# Tuning a nanobody against a glyoxalase-family protein

The target is a glyoxalase/bleomycin resistance protein/dioxygenase superfamily protein from Terriglobales.

Target sequence: MRLDPAPPIAKTLFEGVNPILRIDSLTISLDYYVRTLGFKIQWEAPFFVCVSRDRCHLFLSEGDQGHRGTWIWAGVTDVDALFAEYTAAGARIRHPPTNYPWGREMQVADPDGNILRLGCETKGSEATGEWLDMEGHRWDFIKGRWHREV

Starting nanobody, numbered sequentially rather than by an antibody scheme: QVQLVESGGGSVQAGGSLRLSCAASGSISDLLLMAWFRQAPGKGREGVAVIVLGEPVRDAVKGRFTISQDNAKNTLYLQMNSLKPEDTAMYYCAALDKRRAFSDAPVSPEQYYWGQGTQVTVSS

Predicted starting complex, target first:
Amino acid sequence: MRLDPAPPIAKTLFEGVNPILRIDSLTISLDYYVRTLGFKIQWEAPFFVCVSRDRCHLFLSEGDQGHRGTWIWAGVTDVDALFAEYTAAGARIRHPPTNYPWGREMQVADPDGNILRLGCETKGSEATGEWLDMEGHRWDFIKGRWHREV
Amino acid sequence: QVQLVESGGGSVQAGGSLRLSCAASGSISDLLLMAWFRQAPGKGREGVAVIVLGEPVRDAVKGRFTISQDNAKNTLYLQMNSLKPEDTAMYYCAALDKRRAFSDAPVSPEQYYWGQGTQVTVSS
């Protein structure tokens, strides 16, 4: 006797992603994200806020959700223009715009040690530059290989 | 549409406890968050506690209040312990749906779903 056929596998779409960043103070973080990094408040709830800039949405959690020191990569159209904006606004630049084989990016810190890696297409006229890893170690690209500084 | 109905308010002596309830009905499967707010006479409305995507974040009163929910009954709770006279306020349940939360337009407080509130009075 044949068993009934399995039901069709339902198909679904990923509709986006919203990183949850753990922070100590919404007052401090909202001032930084809004005034310095150019985000807007998308919505607010007690101790939990969504900030957005263009298509990028971030959750800021003043509480038990999220983990400190989260790294986020976000694509931007022009990281050098953004670097000029952020420098003028006093953003916490962890590492300046640098070419890599995978793209051109800078690292921007928030008050709680979360890192925004903001990247665009590699600038073909510039060589691969220094990499600053999550532990603070610096790496140089020499003769096609990465070499960690002592 | 979502309807929110608070209950469980009342009068209590300082040091006492109350449990507030918020029964949610309607299109509740799409809610992103549910929260408690309060408003004392002559003051602005302030946030008390929130559950976002099913998880509590924190409370405004240094661990004296615990927010929770019963998914089977679609009910949000606020357990209020060690009550003080300064906790006297109208307590409101609020919710925000995912569609509105993830739209391109910012969300103002008027666009949240709100209950009518339940009064809590704490005497010395």
């Amino acid at each position: 006797m044949r068993l009934d056929p399995a039901p069709p596998i339902a198909k679904t779409l990923f509709e986006g992603v919203n990183p949850i960043l753990r922070i100590d103070s919404l007052t401090i973080s909202l001032d930084y994200y809004v005034r310095t990094l150019g985000f807007k408040i998308q919505w607010e709830a007690p101790f939990f806020v969504c900030v957005s800039r263009d298509r990028c949405h971030l959750f800021l959690s003043e509480g038990d959700q999220g983990h400190r020191g989260t790294w986020i990569w976000a694509g931007v159209t022009d990281v050098d223009a953004l670097f000029a904006e952020y420098t003028a606004a006093g953003a916490r630049i962890r590492h300046p715009p640098t070419n890599y084989p995978w793209g051109r990016e800078m690292q921007v810190a928030d008050p709680d040690g979360n890192i925004l890696r903001l990247g665009c297409e590699t600038k073909g006229s510039e060589a691969t530059g220094e990499w600053l890893d999550m532990e603070g170690h610096r790496w140089d690209f020499i003769k096609g290989r990465w070499h960690r500084e002592v | 549409q979502v309807q929110l109905v608070e209950s469980g308010g009342g009068s209590v002596q300082a040091g006492g406890s109350l449990r507030l309830s918020c029964a949610a009905s309607g299109s509740i499967s799409d809610l992103l968050l549910m929260a408690w707010f309060r408003q004392a006479p002559g003051k602005g409305r302030e946030g008390v506690a929130v559950i976002v995507l099913g998880e509590p974040v924190r409370d405004a009163v240094k661990g004296r209040f615990t927010i929770s929910q019963d998914n089977a009954k679609n009910t949000l709770y606020l357990q209020m312990n060690s009550l003080k006279p300064e906790d006297t306020a109208m307590y409101y349940c609020a919710a925000l749906d995912k569609r509105r939360a993830f739209s391109d337009a910012p969300v103002s407080p008027e666009q949240y779903y709100w209950g009518q509130g339940t009064q809590v009075t704490v005497s010395s």

Every structure and outcome here reflects a model's prediction of the interface, and none comes from an experiment.

## CDR3 along the target strand

The first variant, F102W with A105E, is predicted to be tolerated without gain, so the starting design remains the template. Binder Phe102 rests against target Asn18 and Phe59, whereas the larger tryptophan only grazes target Glu15. Glu105 keeps alanine's hydrogen bond to target Gln42, which uses the binder's backbone. Elsewhere, binder Asp104 and Pro109 gain contacts while Val107 loses its packing against target Trp43, so the effects may cancel.

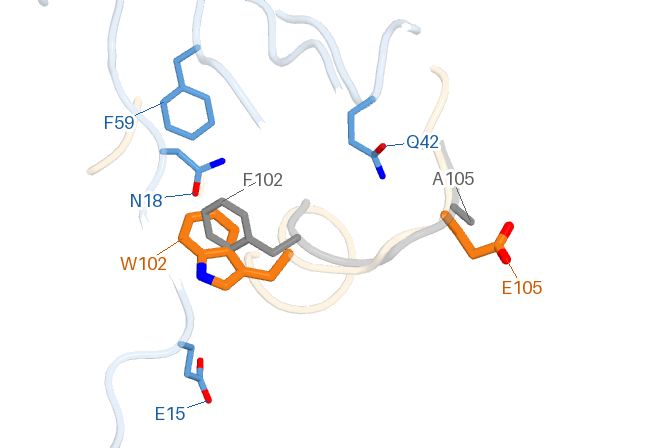
F102W and A105E, with old side chains in gray, new ones in orange, and target Glu15, Asn18, Gln42 and Phe59 in blue. Each close-up shows one of several predicted models, with close polar atoms joined by dashes; a bond that most other predictions lack is treated as absent in the text.

Pairing A105E with Y112F is expected to help, and this variant becomes the template. Glu105 again holds target Gln42 through its backbone. Without the tyrosine hydroxyl, binder residue 112 loses its hydrogen bond to the backbone of target Glu44, and binder Arg58 also leaves target Gly63. These losses do not explain the improvement.

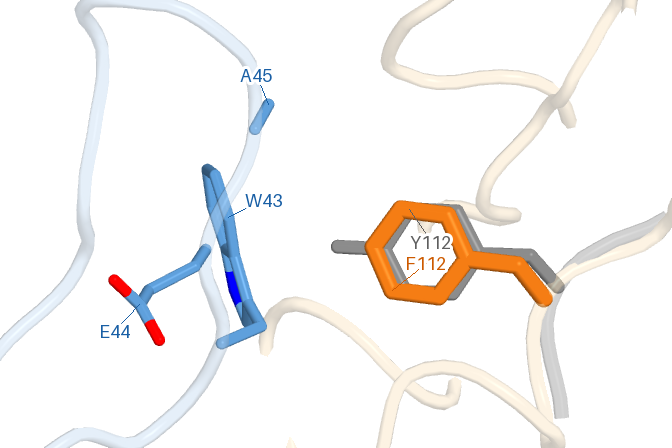
Y112F beside target Trp43, Glu44 and Ala45.

Together, L32F, E105P and V107I are predicted to be severely damaging, and the model cannot place the binder reliably. In the template, Leu32 and Val107 lie against target Trp43, while the backbones of Glu105 and Val107 bond to target Gln42. Proline lacks an amide hydrogen and could disrupt that arrangement, though crowding around the tryptophan is also plausible.

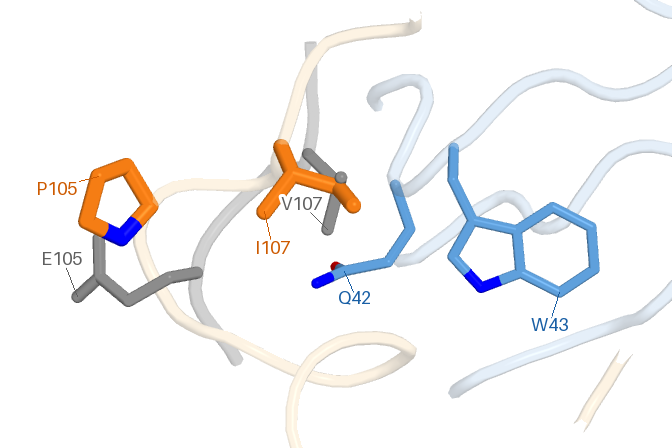
V107I and E105P near target Gln42 and Trp43.

The variant carrying L96I and D104S is inferior by the score and is dropped. Either side chain at binder position 96 meets target Trp43. Binder Asp104 brushes target Lys40, Gln42, Asp54 and His57, but serine reaches only the first two. The cost could come from the missing carboxylate or from isoleucine's different branching.

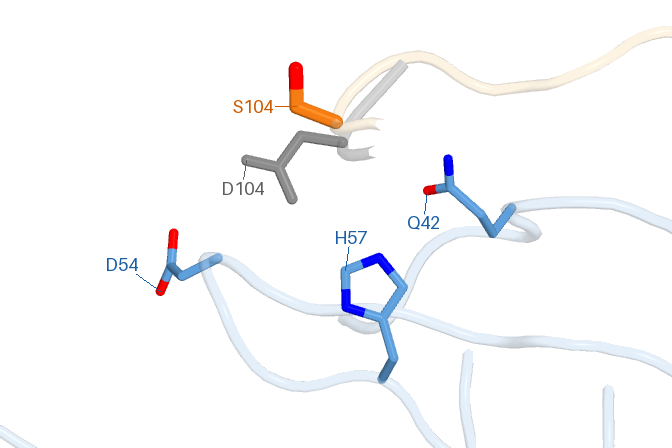
D104S with target Gln42, Asp54 and His57.

Combining F102L, P106V and P109H is predicted to be advantageous, and all three enter the template. Binder Pro109 has no lasting contact, but histidine, which can donate a hydrogen bond, engages the backbone of target Glu44. Binder Asp104 also gains a hydrogen bond to target His57. Packing becomes lighter: Leu102 only skims target Asn18 and Phe59, and Val106 trades target Lys40 for glancing contact with Ile41 and Gln42. The new polar bonds may outweigh those losses.

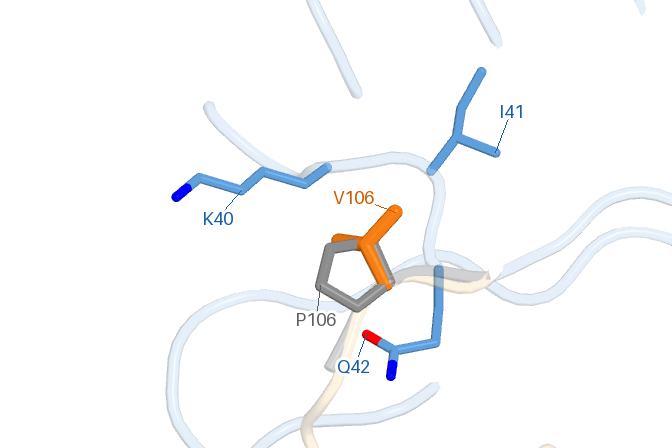
P106V alongside target Lys40, Ile41 and Gln42.

## CDR2 and the acidic loop

With E55R and Q111G, the design is superior by the score and becomes the template. Binder residue 55 keeps its backbone bond to target Gln65 but stops packing against it, while binder Val57 gains contact with target Gly63. Residue 111 makes no persistent contact as either glutamine or glycine. A positive charge may suit a target loop bearing Glu62 and Asp64, although glycine could also alter how CDR3 settles.

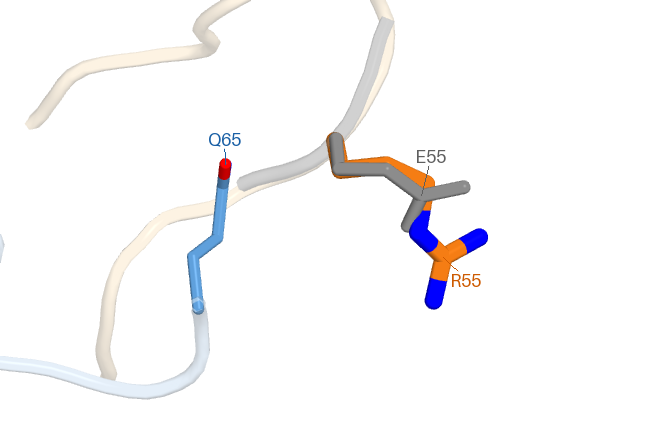
E55R next to target Gln65.

## Around target Trp43 and Gln42

L33H plus L96I is expected to hurt badly, leaving no trustworthy binding geometry. Both template leucines contact target Trp43, and Leu33 also covers target Ala45. A polar histidine may fit this nonpolar patch poorly, but its effect cannot be separated from that of L96I.

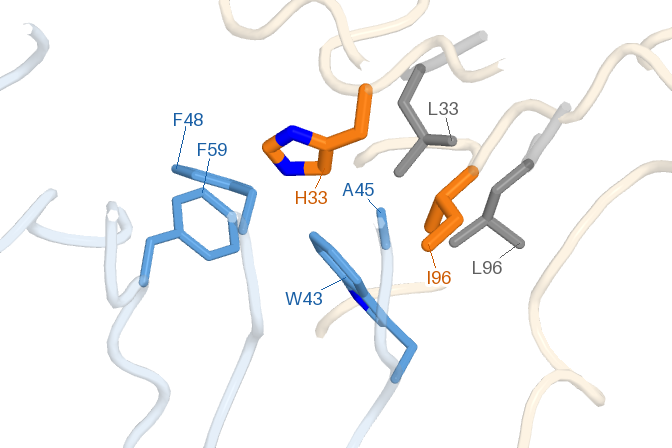
L33H and L96I among target Trp43, Ala45, Phe48 and Phe59.

A variant with A101I, S103K and F112R is far inferior by the score, and its placement is uncertain. In the template, Ala101 sits against target Trp43 and bonds to it through the backbone, Ser103 makes a backbone bond to target Gln42, and Phe112 grazes target Glu44. Enlarging the two small residues may prevent this close approach.

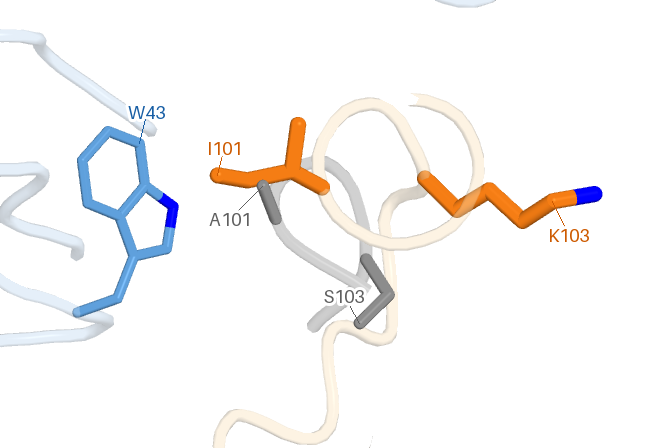
A101I and S103K by target Trp43.

Heavy damage is predicted for R58Y, L96F and D104E, again without a dependable pose. Template Arg58 lies against target Phe47 and forms a salt bridge with target Glu62, which neutral tyrosine cannot replace. The other changes add bulk beside target Trp43 and lengthen the side chain that bonds to target His57. Any of these could contribute.

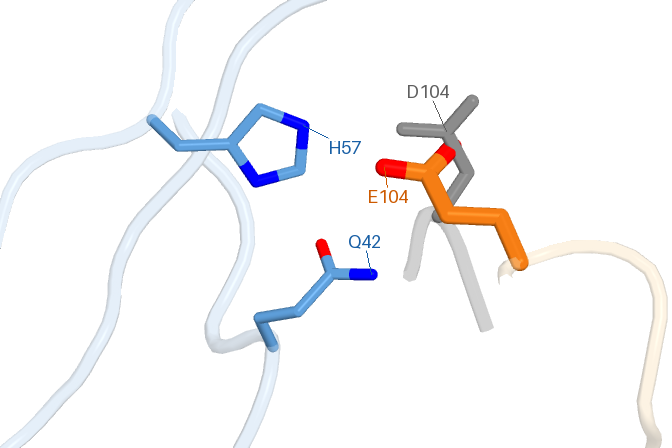
D104E near target Gln42 and His57, with the variant laid onto the earlier design's pose.

## Beside target Phe47 and Phe48

V57T with V106M is expected to hurt, so the template stays. Binder Val57 packs against target Phe47, Phe48 and Gly63 and pairs its backbone with that of target Asp64. Threonine, similar in shape but polar, keeps only the Phe47 contact. Binder residue 106, back against target Lys40 in this template, shifts to target Gln42 as methionine. Among other rearrangements, binder Arg55 exchanges its backbone bond to target Gln65 for a salt bridge with Asp64, apparently too little compensation.

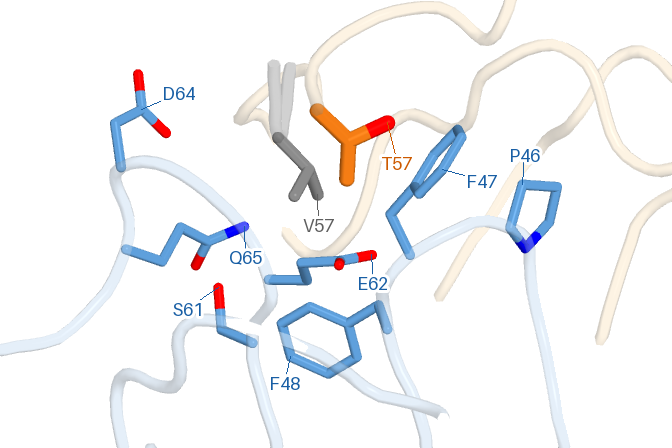
V57T amid target Phe47, Phe48, Glu62 and Asp64.

Changing the same positions by V57K and V106H is predicted to be strongly damaging. Lys57 looks well connected: it retains both target phenylalanines, hydrogen bonds to target Ser61 and the loop backbone, and forms a salt bridge with target Asp64. However, binder Arg58 loses target Phe47 and Glu62, binder Val52 loses its bond to target Gln65, and His106 moves from target Lys40 to Gln42. Lysine may win its contacts at its neighbors' expense.

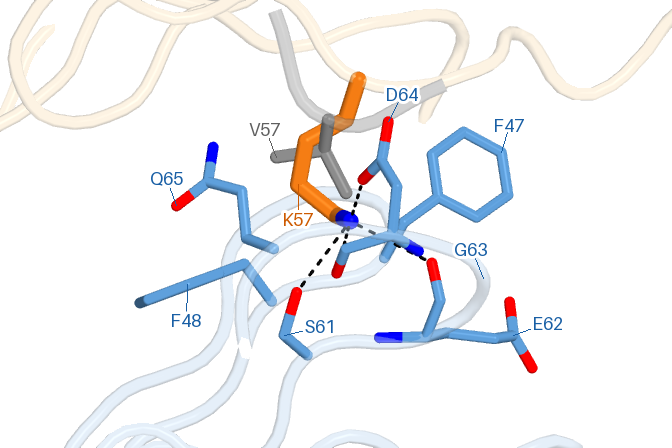
V57K with target Phe47, Phe48 and the stretch from Ser61 to Gln65.

## The CDR3 tip and the flanking loops

By the score, the combination of L102I, D104S and E105P is greatly inferior. Binder residue 102 remains loosely engaged, now near target Glu15, Gly16 and Asn18. Positions 104 and 105 lose their bonds to target Gln42, the bond to target His57 disappears, and binder Val106 leaves target Lys40. This fits the idea that proline distorts the segment, without proving it.

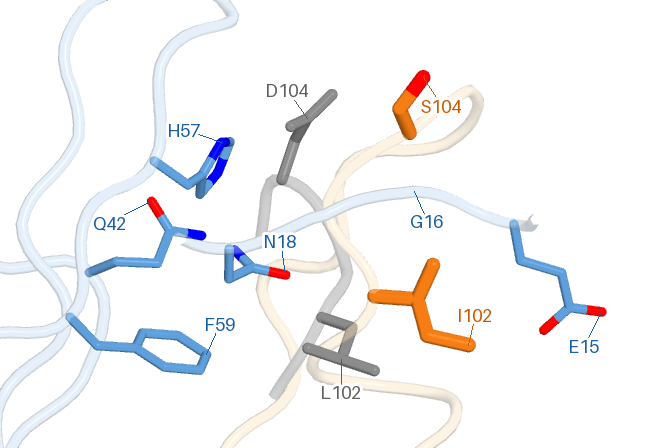
L102I and D104S near target Glu15, Asn18, Gln42, His57 and Phe59.

L33F and E105D are predicted to be tolerated, scoring about level with the template, which is retained. Phe33 covers target Trp43 and Ala45 as leucine does, suggesting room for a larger hydrophobic group. Asp105 preserves both the charge and the backbone bond to target Gln42.

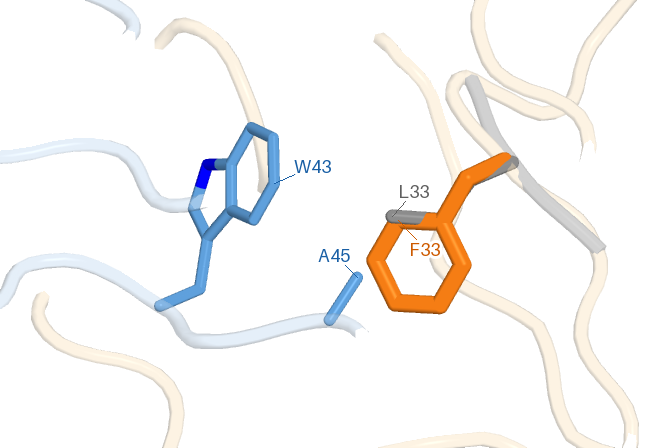
L33F against target Trp43 and Ala45.

The changes A35L, R55F and D104S are together expected to hurt. Binder residue 35 still meets target Pro46, and residues 55 and 104 keep their backbone bonds to target Gln65 and Gln42, respectively. Serine, however, drops the hydrogen bond to target His57. That is a plausible cause, as are the added bulk at 35 and the lost charge at 55.

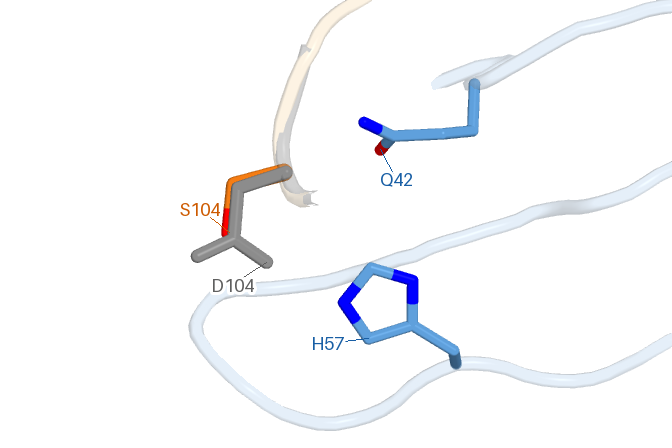
D104S beside target Gln42 and His57.

Introducing L96Y, L102W and V106T is predicted to be very damaging, with no reliable complex emerging. Template Leu96 contacts target Trp43, Leu102 skims target Asn18 and Phe59, and Val106 meets target Lys40. Since tryptophan at 102 is tolerated in the first variant, suspicion falls more on the other two changes, although the background differs.

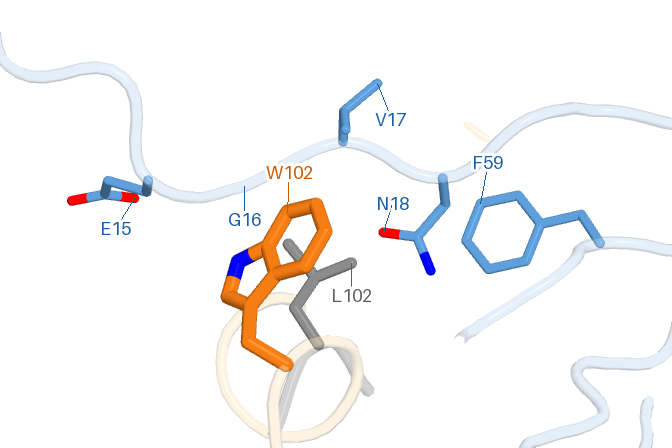
L102W with target Glu15 through Asn18 and Phe59.

V52Q with V107L is far inferior by the score, and the model settles on no clear pose. Template Val52 lies against target Phe48 and makes a backbone bond to target Gln65, while Val107 pairs backbones with target Gln42. Glutamine may suit the aromatic surface poorly, and leucine may support the extended backbone less well than valine.

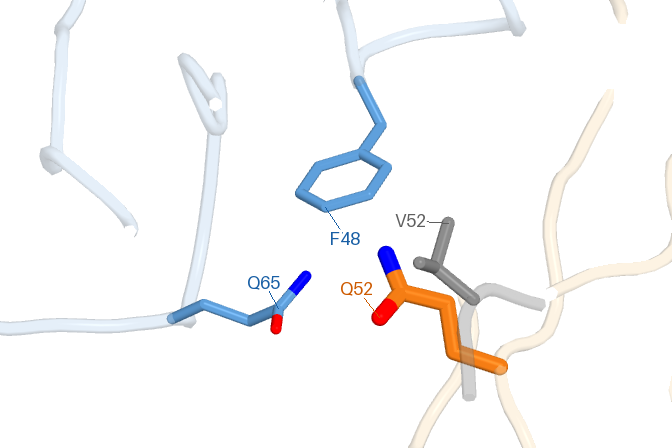
V52Q near target Phe48 and Gln65.

## What the interface asks of a binder

The best design carries E55R, F102L, A105E, P106V, P109H, Q111G and Y112F. It is far superior to the start by the score, and its interface is predicted with moderate confidence.

Final sequence: QVQLVESGGGSVQAGGSLRLSCAASGSISDLLLMAWFRQAPGKGREGVAVIVLGRPVRDAVKGRFTISQDNAKNTLYLQMNSLKPEDTAMYYCAALDKRRALSDEVVSHEGFYWGQGTQVTVSS

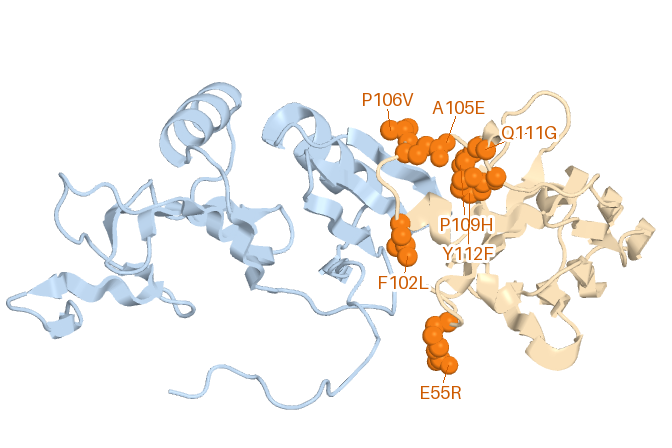
The whole final complex, with the target in pale blue, the binder in pale orange, and side chains that differ from the start as orange spheres.

Every variant combines changes, so preferences at single positions are inferences. The predictions favor nonpolar cover for target Trp43 from binder Leu32, Leu96, a small Ala101, and leucine or phenylalanine at 33. Binder Ala35, Phe37 and Val50 cover target Pro46. In CDR2, they favor valines at 52 and 57 against the target's Phe47 and Phe48 patch, with arginines at 55 and 58 by the acidic loop.

In CDR3, the predictions favor backbone bonds from positions 103, 104, 105 and 107 to target Gln42. Alongside these, binder Asp104 reaches target His57, Val106 meets target Lys40, and His109 bonds to the backbone of target Glu44. Either acidic residue serves at 105.

The predictions disfavor variants with proline at 105, replacements for Leu96, Asp104 or Val107, bulk at 101 and 103, or polar side chains at 33, 52 and 57. They also weigh against adding contacts at one position while its neighbors lose theirs.